Editing a minibinder against a clostridial manganese transport regulator

A tryptophan, its broad indole ring carried on a strand, was the landmark of this site on the manganese transport regulator from Clostridia. A helical minibinder of 74 residues was modelled against it. All structures and changes in binding were computed, and none was measured.

Target sequence: MKKRMQTDFEEIKETDTQLPSSRREIEEDMLEQICLIANAGAEITVEELGGRMNMSRREVNFYLKQLKTHGYVVREKDTYTGLQGRRAESGIFLTELGKITGEEFQYRHEILTQFLQFVGVSEEKAKEDACRMEHVISEETVQQICNFVDYGNTFERILKQSDLRSWYRPGRYQFLMGIYQIEKTCPRRFAREFKHFSENICLNVTEDESSFELIKREGEASSQNLWYKDPEQGWIQAEERMGNPRIPSGAFKFLTRCQDPIIEGVALIAFTRKGEKPVDWNSRELDVHIWKSEDKGHE

Starting binder: SRIDELLEELEKMEEEFDDPESKSIAQALIMYVERRIFDDDDSVDHEAIRRIINLARHGQSKEALDAIKRFLRR

Modelled complex:
């Protein structure tokens, strides 16, 4: 027995091999295909749908019946007596509800495919996974992904802990910084330790490294040690040069959308008294704002 | 106070901007002004800051960036 289509499809929906589509997912996919054909100005036929979805005519008609029951399509019999009057011709047409619903799934598919490719999924896998995801994700999730994709056609990368030597010639560059409490308030609140430093921070770039130097304010005598959190090594005490602590640029995560004229970098830091060690819950957030210099830097 | 009004204006404009370029300029200016408030320092150049943010508002992000660079390096 080749198949009993309805029984086989109902049983298949419970397996995870090849992650076969549920009956509802197949209905939604067919509606999407119908919308694609209609938007192209082509006639919607059982043969075309069968080809697009790799389904038999019997399977196509089964799912068309479900779509009709849900109010997404109508199948027009020949309603005129016609010059010949000899047959009803089955036309497949979208209802207004069917069009709106199908366009929603087309949109979800497009956005999800772009998002998945953007995070590094191959095109083939992205399309496959998007087809499955579009049926189950919430509208809130789609909206947030859409917002990301709109920014993220320019979302190039979150820079991993890379030195900045590829962005700056050797030299010294002055940027803006702030030291914040770790609590996420609105607005964010500066940590008390920030008052010991200038809001200007210096990036030093050499052939071998790049590092940020925090500038202590004149007249401030701080006995606190500054620590930064390295992604691999954990807390490291910052070395000082002329009393100014230095943090390698690799300790920062730069949150760039590539075309931003000012790029935010974030590092975790901590302040301790002599002989004490930092703990994660008593950390601070060091934010830097950097930009491409017009000058080559100062050597 | 005048500096609190300036900060509130910058925050409103940052929120209204749709493009990342203008938002990033506003965010840097907000941090700068917040530092002045943190220091209890009213000596900020209000006109310079408003000029920079207005450049960004009118889509002149490159000019706004050049202006903020000069402003912060003084």
């Amino acid at each position: 027995m080749k198949k009993r289509m309805q029984t086989d499809f109902e049983e298949i929906k419970e397996t995870d091999t090849q992650l076969p589509s549920s009956r509802r997912e197949i209905e939604e996919d067919m509606l999407e295909q119908i919308c694609l054909i209609a938007n192209a100005g082509a006639e919607i036929t059982v043969e075309e749908l069968g080809g697009r979805m790799n389904m038999s005519r019997r399977e196509v008609n089964f799912y068309l019946k479900q779509l009709k029951t849900h109010g997404y399509v109508v199948r027009e019999k020949d309603t005129y007596t016609g010059l010949q009057g000899r047959r009803a011709e089955s036309g497949i047409f979208l209802t207004e509800l069917g069009k709106i619903t199908g366009e929603e799934f087309q949109y979800r598919h497009e956005i999800l495919t772009q998002f998945l490719q953007f995070v590094g999924v191959s095109e083939e896998k992205a399309k496959e996974d998007a087809c499955r995801m579009e049926h189950v994700i919430s509208e809130e999730t789609v909206q947030q992904i859409c917002n990301f994709v709109d920014y993220g056609n320019t979302f190039e990368r979150i820079l991993k802990q890379s030195d900045l030597r590829s962005w700056y010639r050797p030299g010294r560059y002055q940027f803006l910084m702030g030291i914040y409490q770790i609590e996420k308030t609105c607005p964010r609140r500066f940590a008390r330790e920030f008052k010991h430093f200038s809001e200007n921070i210096c990036l030093n770039v050499t052939e071998d490294e790049s590092s940020f130097e925090l500038i202590k304010r004149e007249g401030e005598a701080s006995s606190q040690n500054l620590w930064y959190k390295d992604p691999e090594q954990g807390w490291i005490q910052a070395e000082e040069r002329m009393g100014n602590p230095r943090i390698p640029s690799g300790a920062f995560k730069f949150l760039t959308r590539c075309q931003d004229p000012i790029i935010e970098g974030v590092a975790l830091i901590a302040f301790t008294r002599k002989g004490e060690k930092p703990v994660d819950w008593n950390s601070r957030e060091l934010d830097v704002h950097i930009w491409k210099s017009e000058d080559k830097g100062h050597e | 106070s005048r500096i609190d009004e300036l900060l509130e204006e910058l925050e409103k404009m940052e929120e209204e901007f749709d493009d990342p370029e203008s938002k990033s300029i506003a965010q840097a200016l907000i941090m700068y002004v917040e530092r002045r408030i943190f220091d209890d320092d009213d000596s900020v150049d209000h006109e310079a800051i408003r000029r920079i943010i207005n450049l960004a508002r009118h889509g002149q992000s490159k000019e706004a960036l050049d202006a903020i660079k000069r402003f912060l390096r003084r």

Each variant was made from, and compared with, the best design up to that point, called the parent. Residues numbered up to 74 were the binder's, and higher numbers the target's. The binder's second and fourth helices faced the site.

Variant 1. Given glutamate in place of Asp39 and arginine in place of Asp66, predicted binding dropped sharply. No reliable complex emerged. Asp39 had formed a salt bridge with target Arg217, while Asp66 had no steady partner. Glutamate kept the charge but may have reached too far, though either edit could have been responsible.

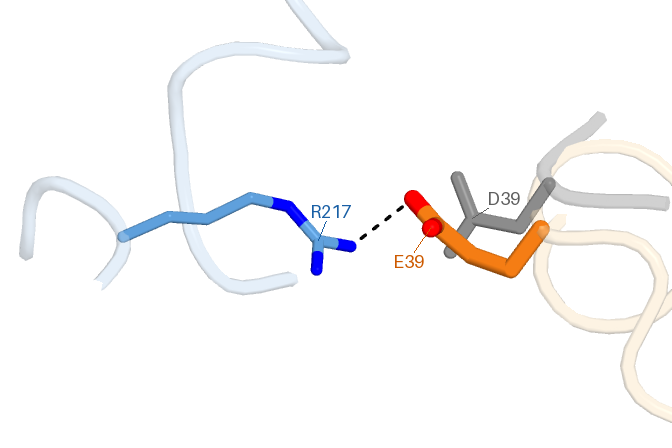
Glutamate in place of Asp39 near target Arg217, with the old side chain gray, the new one orange and target residues blue. In every panel, a dashed line is a polar contact in that particular model; the description keeps to bonds found in a majority of the models.

Variant 2. When valine was introduced in place of Ser24 and glutamine in place of Arg35, modelled binding declined steeply. The binder's placement became uncertain. Ser24 had rested on target Ile262. Arg35 had packed on Phe194, hydrogen-bonded to the Phe197 backbone and paired with Glu199, a charge pairing unavailable to neutral glutamine.

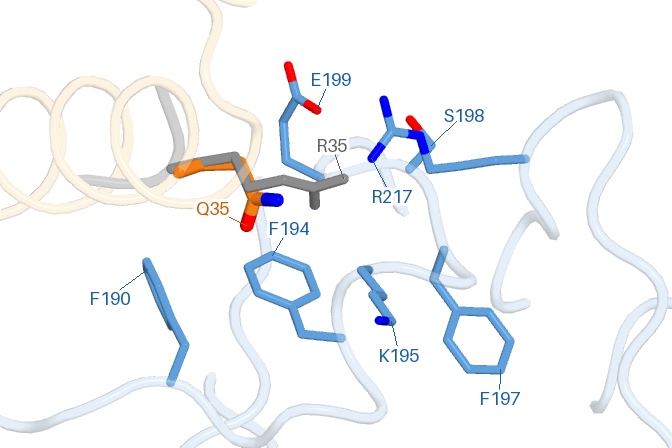
Glutamine in place of Arg35, overlaid on the parent's pose near target Phe194, Phe197 and Glu199.

Variant 3. With threonine in place of Ser24 and tyrosine in place of Gln27, computed binding strength shrank greatly. Again no dependable pose was found. Gln27 had only grazed target His289. Like valine, threonine branches near the backbone and may have fitted poorly beside Ile262, but neither was tested alone.

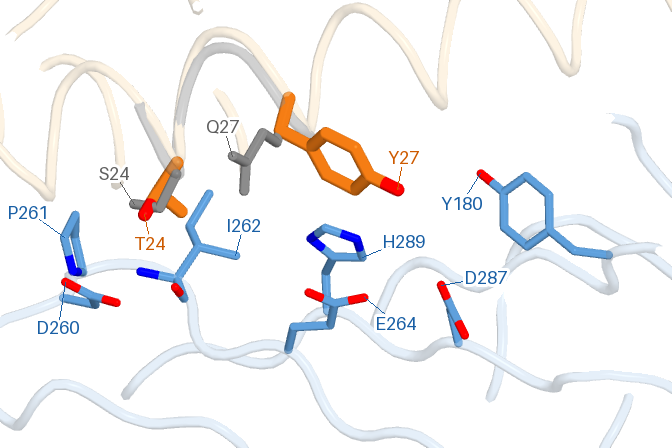
Threonine in place of Ser24 and tyrosine in place of Gln27, overlaid on the parent's pose near target Ile262 and His289.

Variant 4. The binder bearing histidine in place of Gln27, valine in place of Glu34 and glutamine in place of Asp39 badly underperformed the parent in the predictions. It could not be placed with confidence. Glu34 had lain against target Phe190, and neutralizing position 39 ruled out its salt bridge with Arg217, one plausible cost.

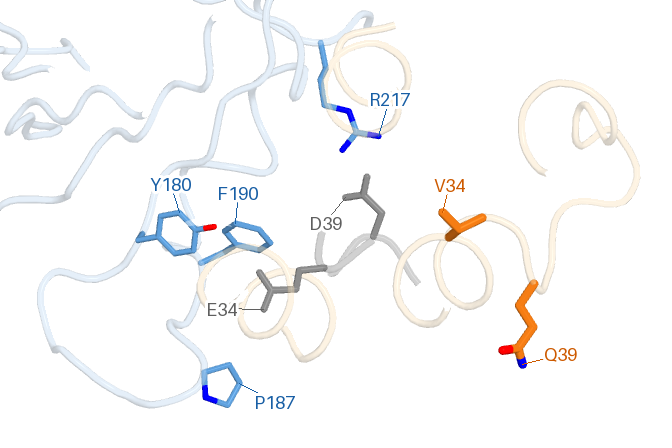
Glutamine in place of Asp39 and valine in place of Glu34, overlaid on the parent's pose near target Arg217 and Phe190.

Variant 5. Modelled with arginine in place of Gln27 and isoleucine in place of Lys69, the binder seemingly held the target more strongly. Arg27 turned a glancing contact into a salt bridge with target Glu264. Ile69 packed on Trp291 as lysine had, offering the ring a wholly nonpolar side chain, and Met31 gained contact with Gly178. Either edit may have helped, and this variant became the parent.

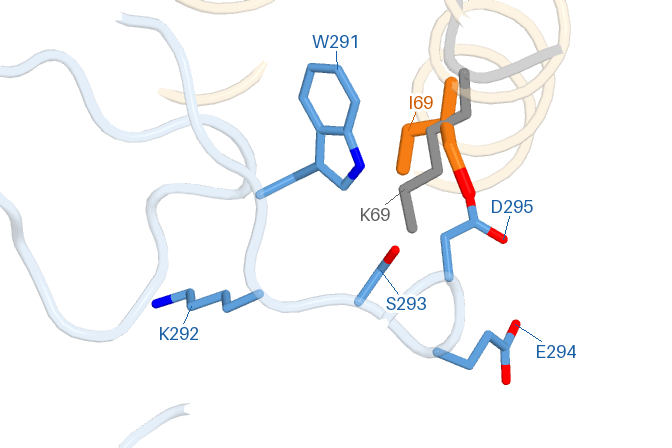
Isoleucine in place of Lys69 beside target Trp291.

Variant 6. Given arginine in place of Glu34, lysine in place of Arg35 and isoleucine in place of Leu72, predicted binding rose. Arg34 stayed on target Phe190 and added a hydrogen bond to the Arg188 backbone. Lys35 bonded to the backbones of both Phe194 and Phe197, where arginine had reached only the latter. Ile72 kept Trp291, added packing on Leu176 and Gln174, and bonded to Gln174 through its own backbone, while Met31 shifted toward Phe190 and Glu199. The added hydrogen bonds plausibly contributed, and all three edits were carried forward.

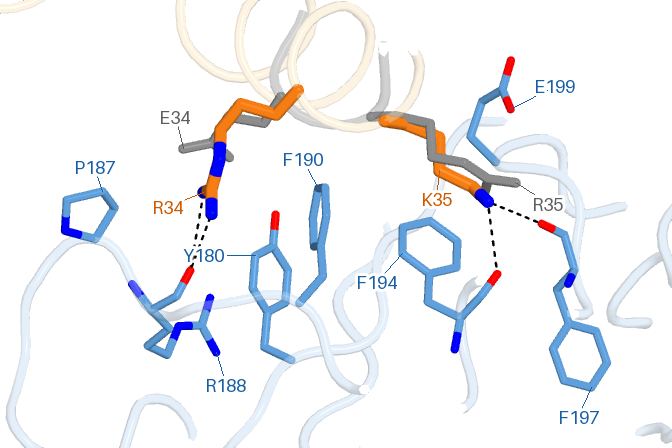
Lysine in place of Arg35 and arginine in place of Glu34 near target Arg188, Phe190, Phe194 and Phe197.

Variant 7. When leucine went in place of Ile3, histidine in place of Arg36 and phenylalanine in place of Ile72, modelled binding declined. Position 3 stayed clear of the target. His36 only brushed Glu199, with which arginine had formed a salt bridge, and Phe72 kept Leu176 and Trp291 but lost packing on Gln174. Either loss could have mattered.

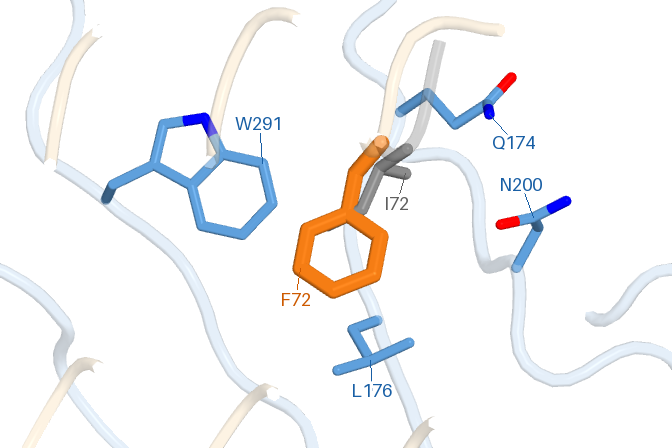
Phenylalanine in place of Ile72 near target Gln174, Leu176 and Trp291.

Variant 8. With arginine in place of Glu21, alanine in place of Met31 and glutamate in place of Asp39, computed binding strength shrank drastically. No trustworthy pose remained. Glu21 had touched target Pro261, and Met31 had spanned Leu176, Met177, Phe190 and Glu199. Alanine may have left a hollow, although Glu39 had also appeared in an earlier variant that lost its pose.

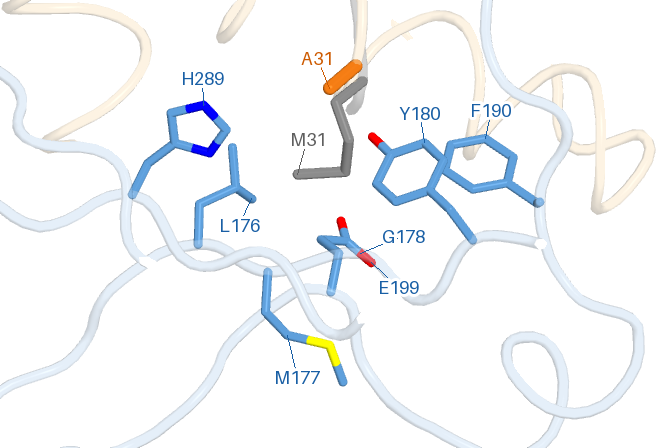
Alanine in place of Met31 near target Leu176, Met177 and Phe190.

Variant 9. The binder bearing valine in place of Met31, phenylalanine in place of Tyr32 and leucine in place of Ala56 was predicted to outperform the parent. Val31 kept target Leu176 and met His289, giving up methionine's other partners. Phe32 lay on Glu199 as tyrosine had, and Leu56, in the third helix, made no steady contact. These contacts did not explain the gain, but the variant became the parent.

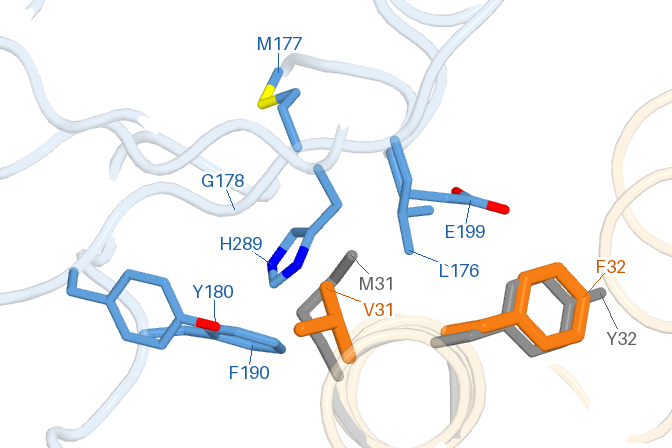
Valine in place of Met31 and phenylalanine in place of Tyr32 near target Leu176, Glu199 and His289.

Variant 10. Modelled with methionine in place of Glu21, arginine in place of Lys35 and leucine in place of Phe38, the binder seemed far weaker. Met21 lost a backbone hydrogen bond to target Asp260. Arg35 gained a salt bridge with Glu199 but lost the bond to the Phe194 backbone, and Leu38 no longer packed on Phe194. Loosening both holds on that residue may have been costly. Ile72 also lost its bond to Gln174.

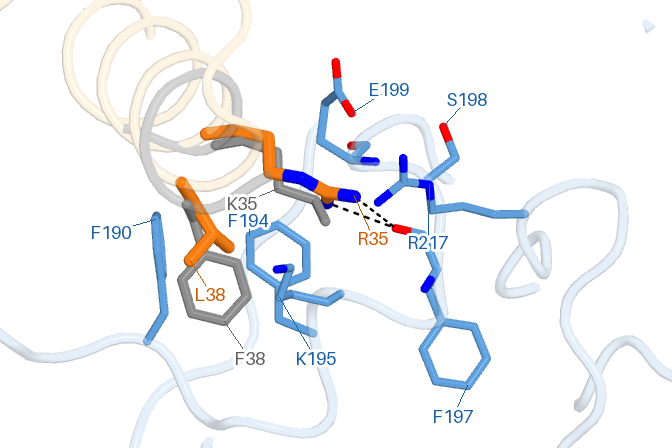
Arginine in place of Lys35 and leucine in place of Phe38 near target Phe190, Phe194 and Glu199.

Variant 11. Given methionine in place of Ser24, serine in place of Arg34 and arginine in place of Lys35, predicted binding dropped. Met24 packed on target Asp260 and Ile262, where serine had made only faint contact. Ser34 lost the bond to the Arg188 backbone, however, and Arg35 again traded the Phe194 bond for a salt bridge. These losses, with that of Ile72's bond to Gln174, apparently outweighed the gains.

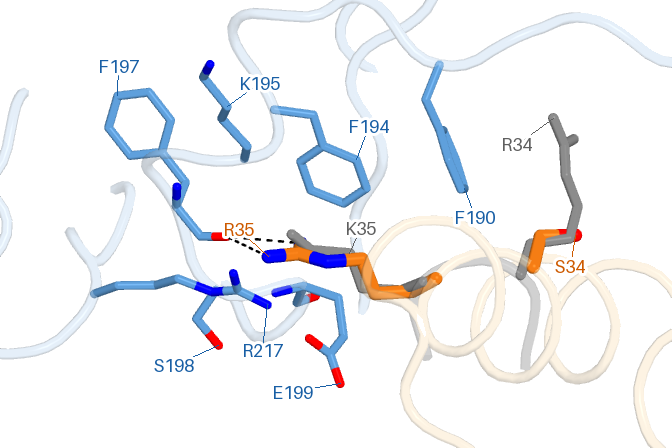
Arginine in place of Lys35 and serine in place of Arg34 near target Phe190, Phe194 and Glu199.

Variant 12. When methionine was introduced in place of Ile25, glycine in place of Val31 and phenylalanine in place of Lys35, modelled binding declined severely. The pose became unreliable. Ile25 had packed on target Pro261. Glycine offered Leu176 no side chain and tends to destabilize helices, while phenylalanine could not donate lysine's hydrogen bonds.

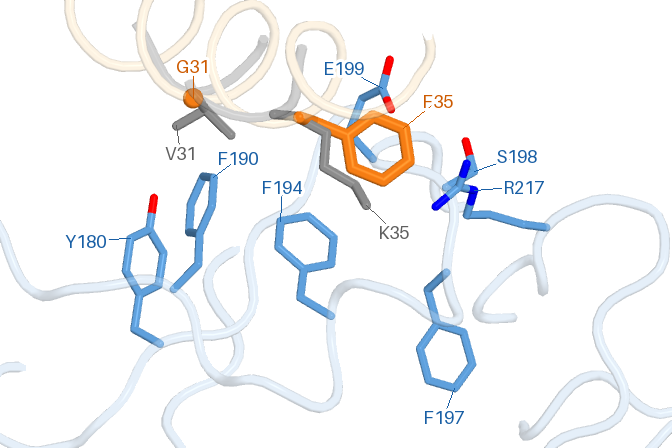
Phenylalanine in place of Lys35 and glycine in place of Val31, overlaid on the parent's pose near target Phe190, Phe194 and Phe197.

Variant 13. With phenylalanine in place of Val31 and glutamate in place of Lys35, computed binding strength shrank greatly. No convincing complex formed. The ring may have crowded valine's spot against target Leu176 and His289, and glutamate would have brought negative charge toward Glu199 and the backbone carbonyls that lysine had bonded.

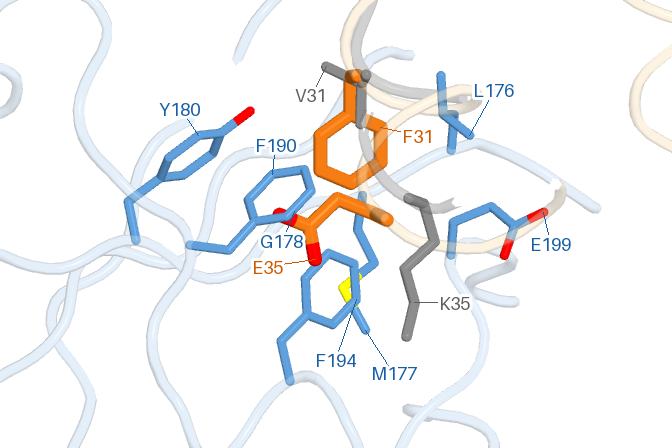
Phenylalanine in place of Val31 and glutamate in place of Lys35, overlaid on the parent's pose near target Leu176, Phe194 and Glu199.

Variant 14. The binder bearing serine in place of Glu21, phenylalanine in place of Leu65 and asparagine in place of Asp66 underperformed the parent in the predictions. Ser21 bonded to the target's Gln259 backbone instead of Asp260, and Phe65 retained leucine's partners, Pro261, Ile262 and Trp291. Asn66 lost the salt bridge that Asp66 had by then formed with Lys296, a possible cause, and Ile72's bond to Gln174 disappeared.

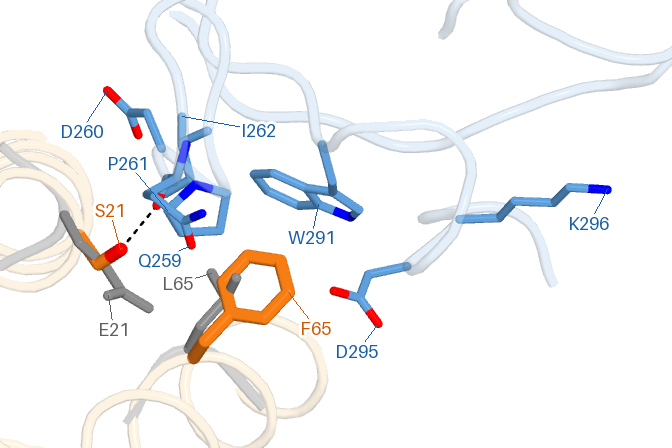
Phenylalanine in place of Leu65 and serine in place of Glu21 near target Gln259, Pro261, Ile262 and Trp291.

Variant 15. Modelled with glutamate in place of Asp4 and alanine in place of Glu21, the binder seemed about as strong as before. Position 4 had no steady target contact either way. Ala21 still packed on target Pro261 without the bond to Asp260, suggesting that this bond was dispensable. The parent was kept.

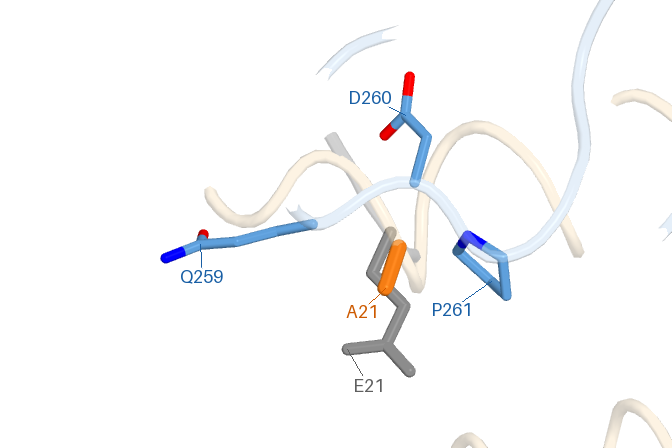
Alanine in place of Glu21 near target Asp260 and Pro261.

Variant 16. Given asparagine in place of both Arg34 and Asp66, and tyrosine in place of Arg73, predicted binding dropped. Asn34 stayed on target Phe190 but lost the Arg188 backbone bond, and Asn66 again lacked the Lys296 salt bridge. Tyr73 packed on Gln174, abandoning arginine's bond to the Lys296 backbone, while Ile72 lost its Gln174 bond. New packing evidently did not replace these polar links.

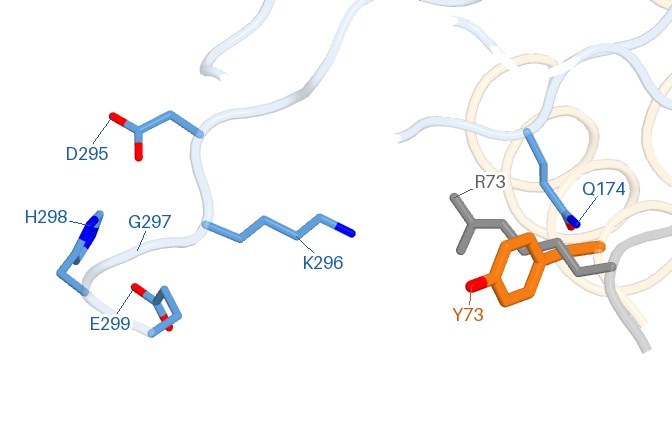
Tyrosine in place of Arg73 near target Gln174 and Lys296.

The best design overall was variant 9, which combined Arg27, Val31, Phe32, Arg34, Lys35, Leu56, Ile69 and Ile72. It was predicted to bind far better than the starting binder, with a confidently modelled interface.

Final binder: SRIDELLEELEKMEEEFDDPESKSIARALIVFVRKRIFDDDDSVDHEAIRRIINLLRHGQSKEALDAIIRFIRR

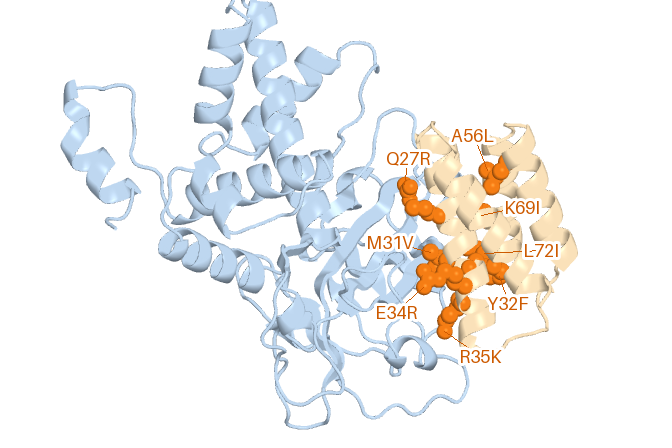
The whole final complex, with the target pale blue, the binder pale orange and side chains that differ from the start as orange spheres.

The predictions favored a binder that covered two nonpolar patches. Aliphatic side chains at binder positions 25, 31, 65, 69 and 72 covered the target's Pro261, Ile262, Leu176 and Trp291, while aromatic Phe38 met Phe190 and Phe194. Around these, they favored long hydrogen-bond donors, Arg34, Lys35 and Arg73, reaching the target's backbone. Complementary charges completed the interface: Arg27 with Glu264, Arg36 with Glu199, Asp39 with Arg217 and Asp66 with Lys296. Position 21 tolerated alanine.

The predictions argued against tiny or aromatic side chains at 31, neutral or acidic ones at 35, short ones at 34, valine or threonine at 24, and replacing Asp39 or Asp66. Because every variant combined edits, these preferences were inferences from recurring patterns, and none was established for a single residue.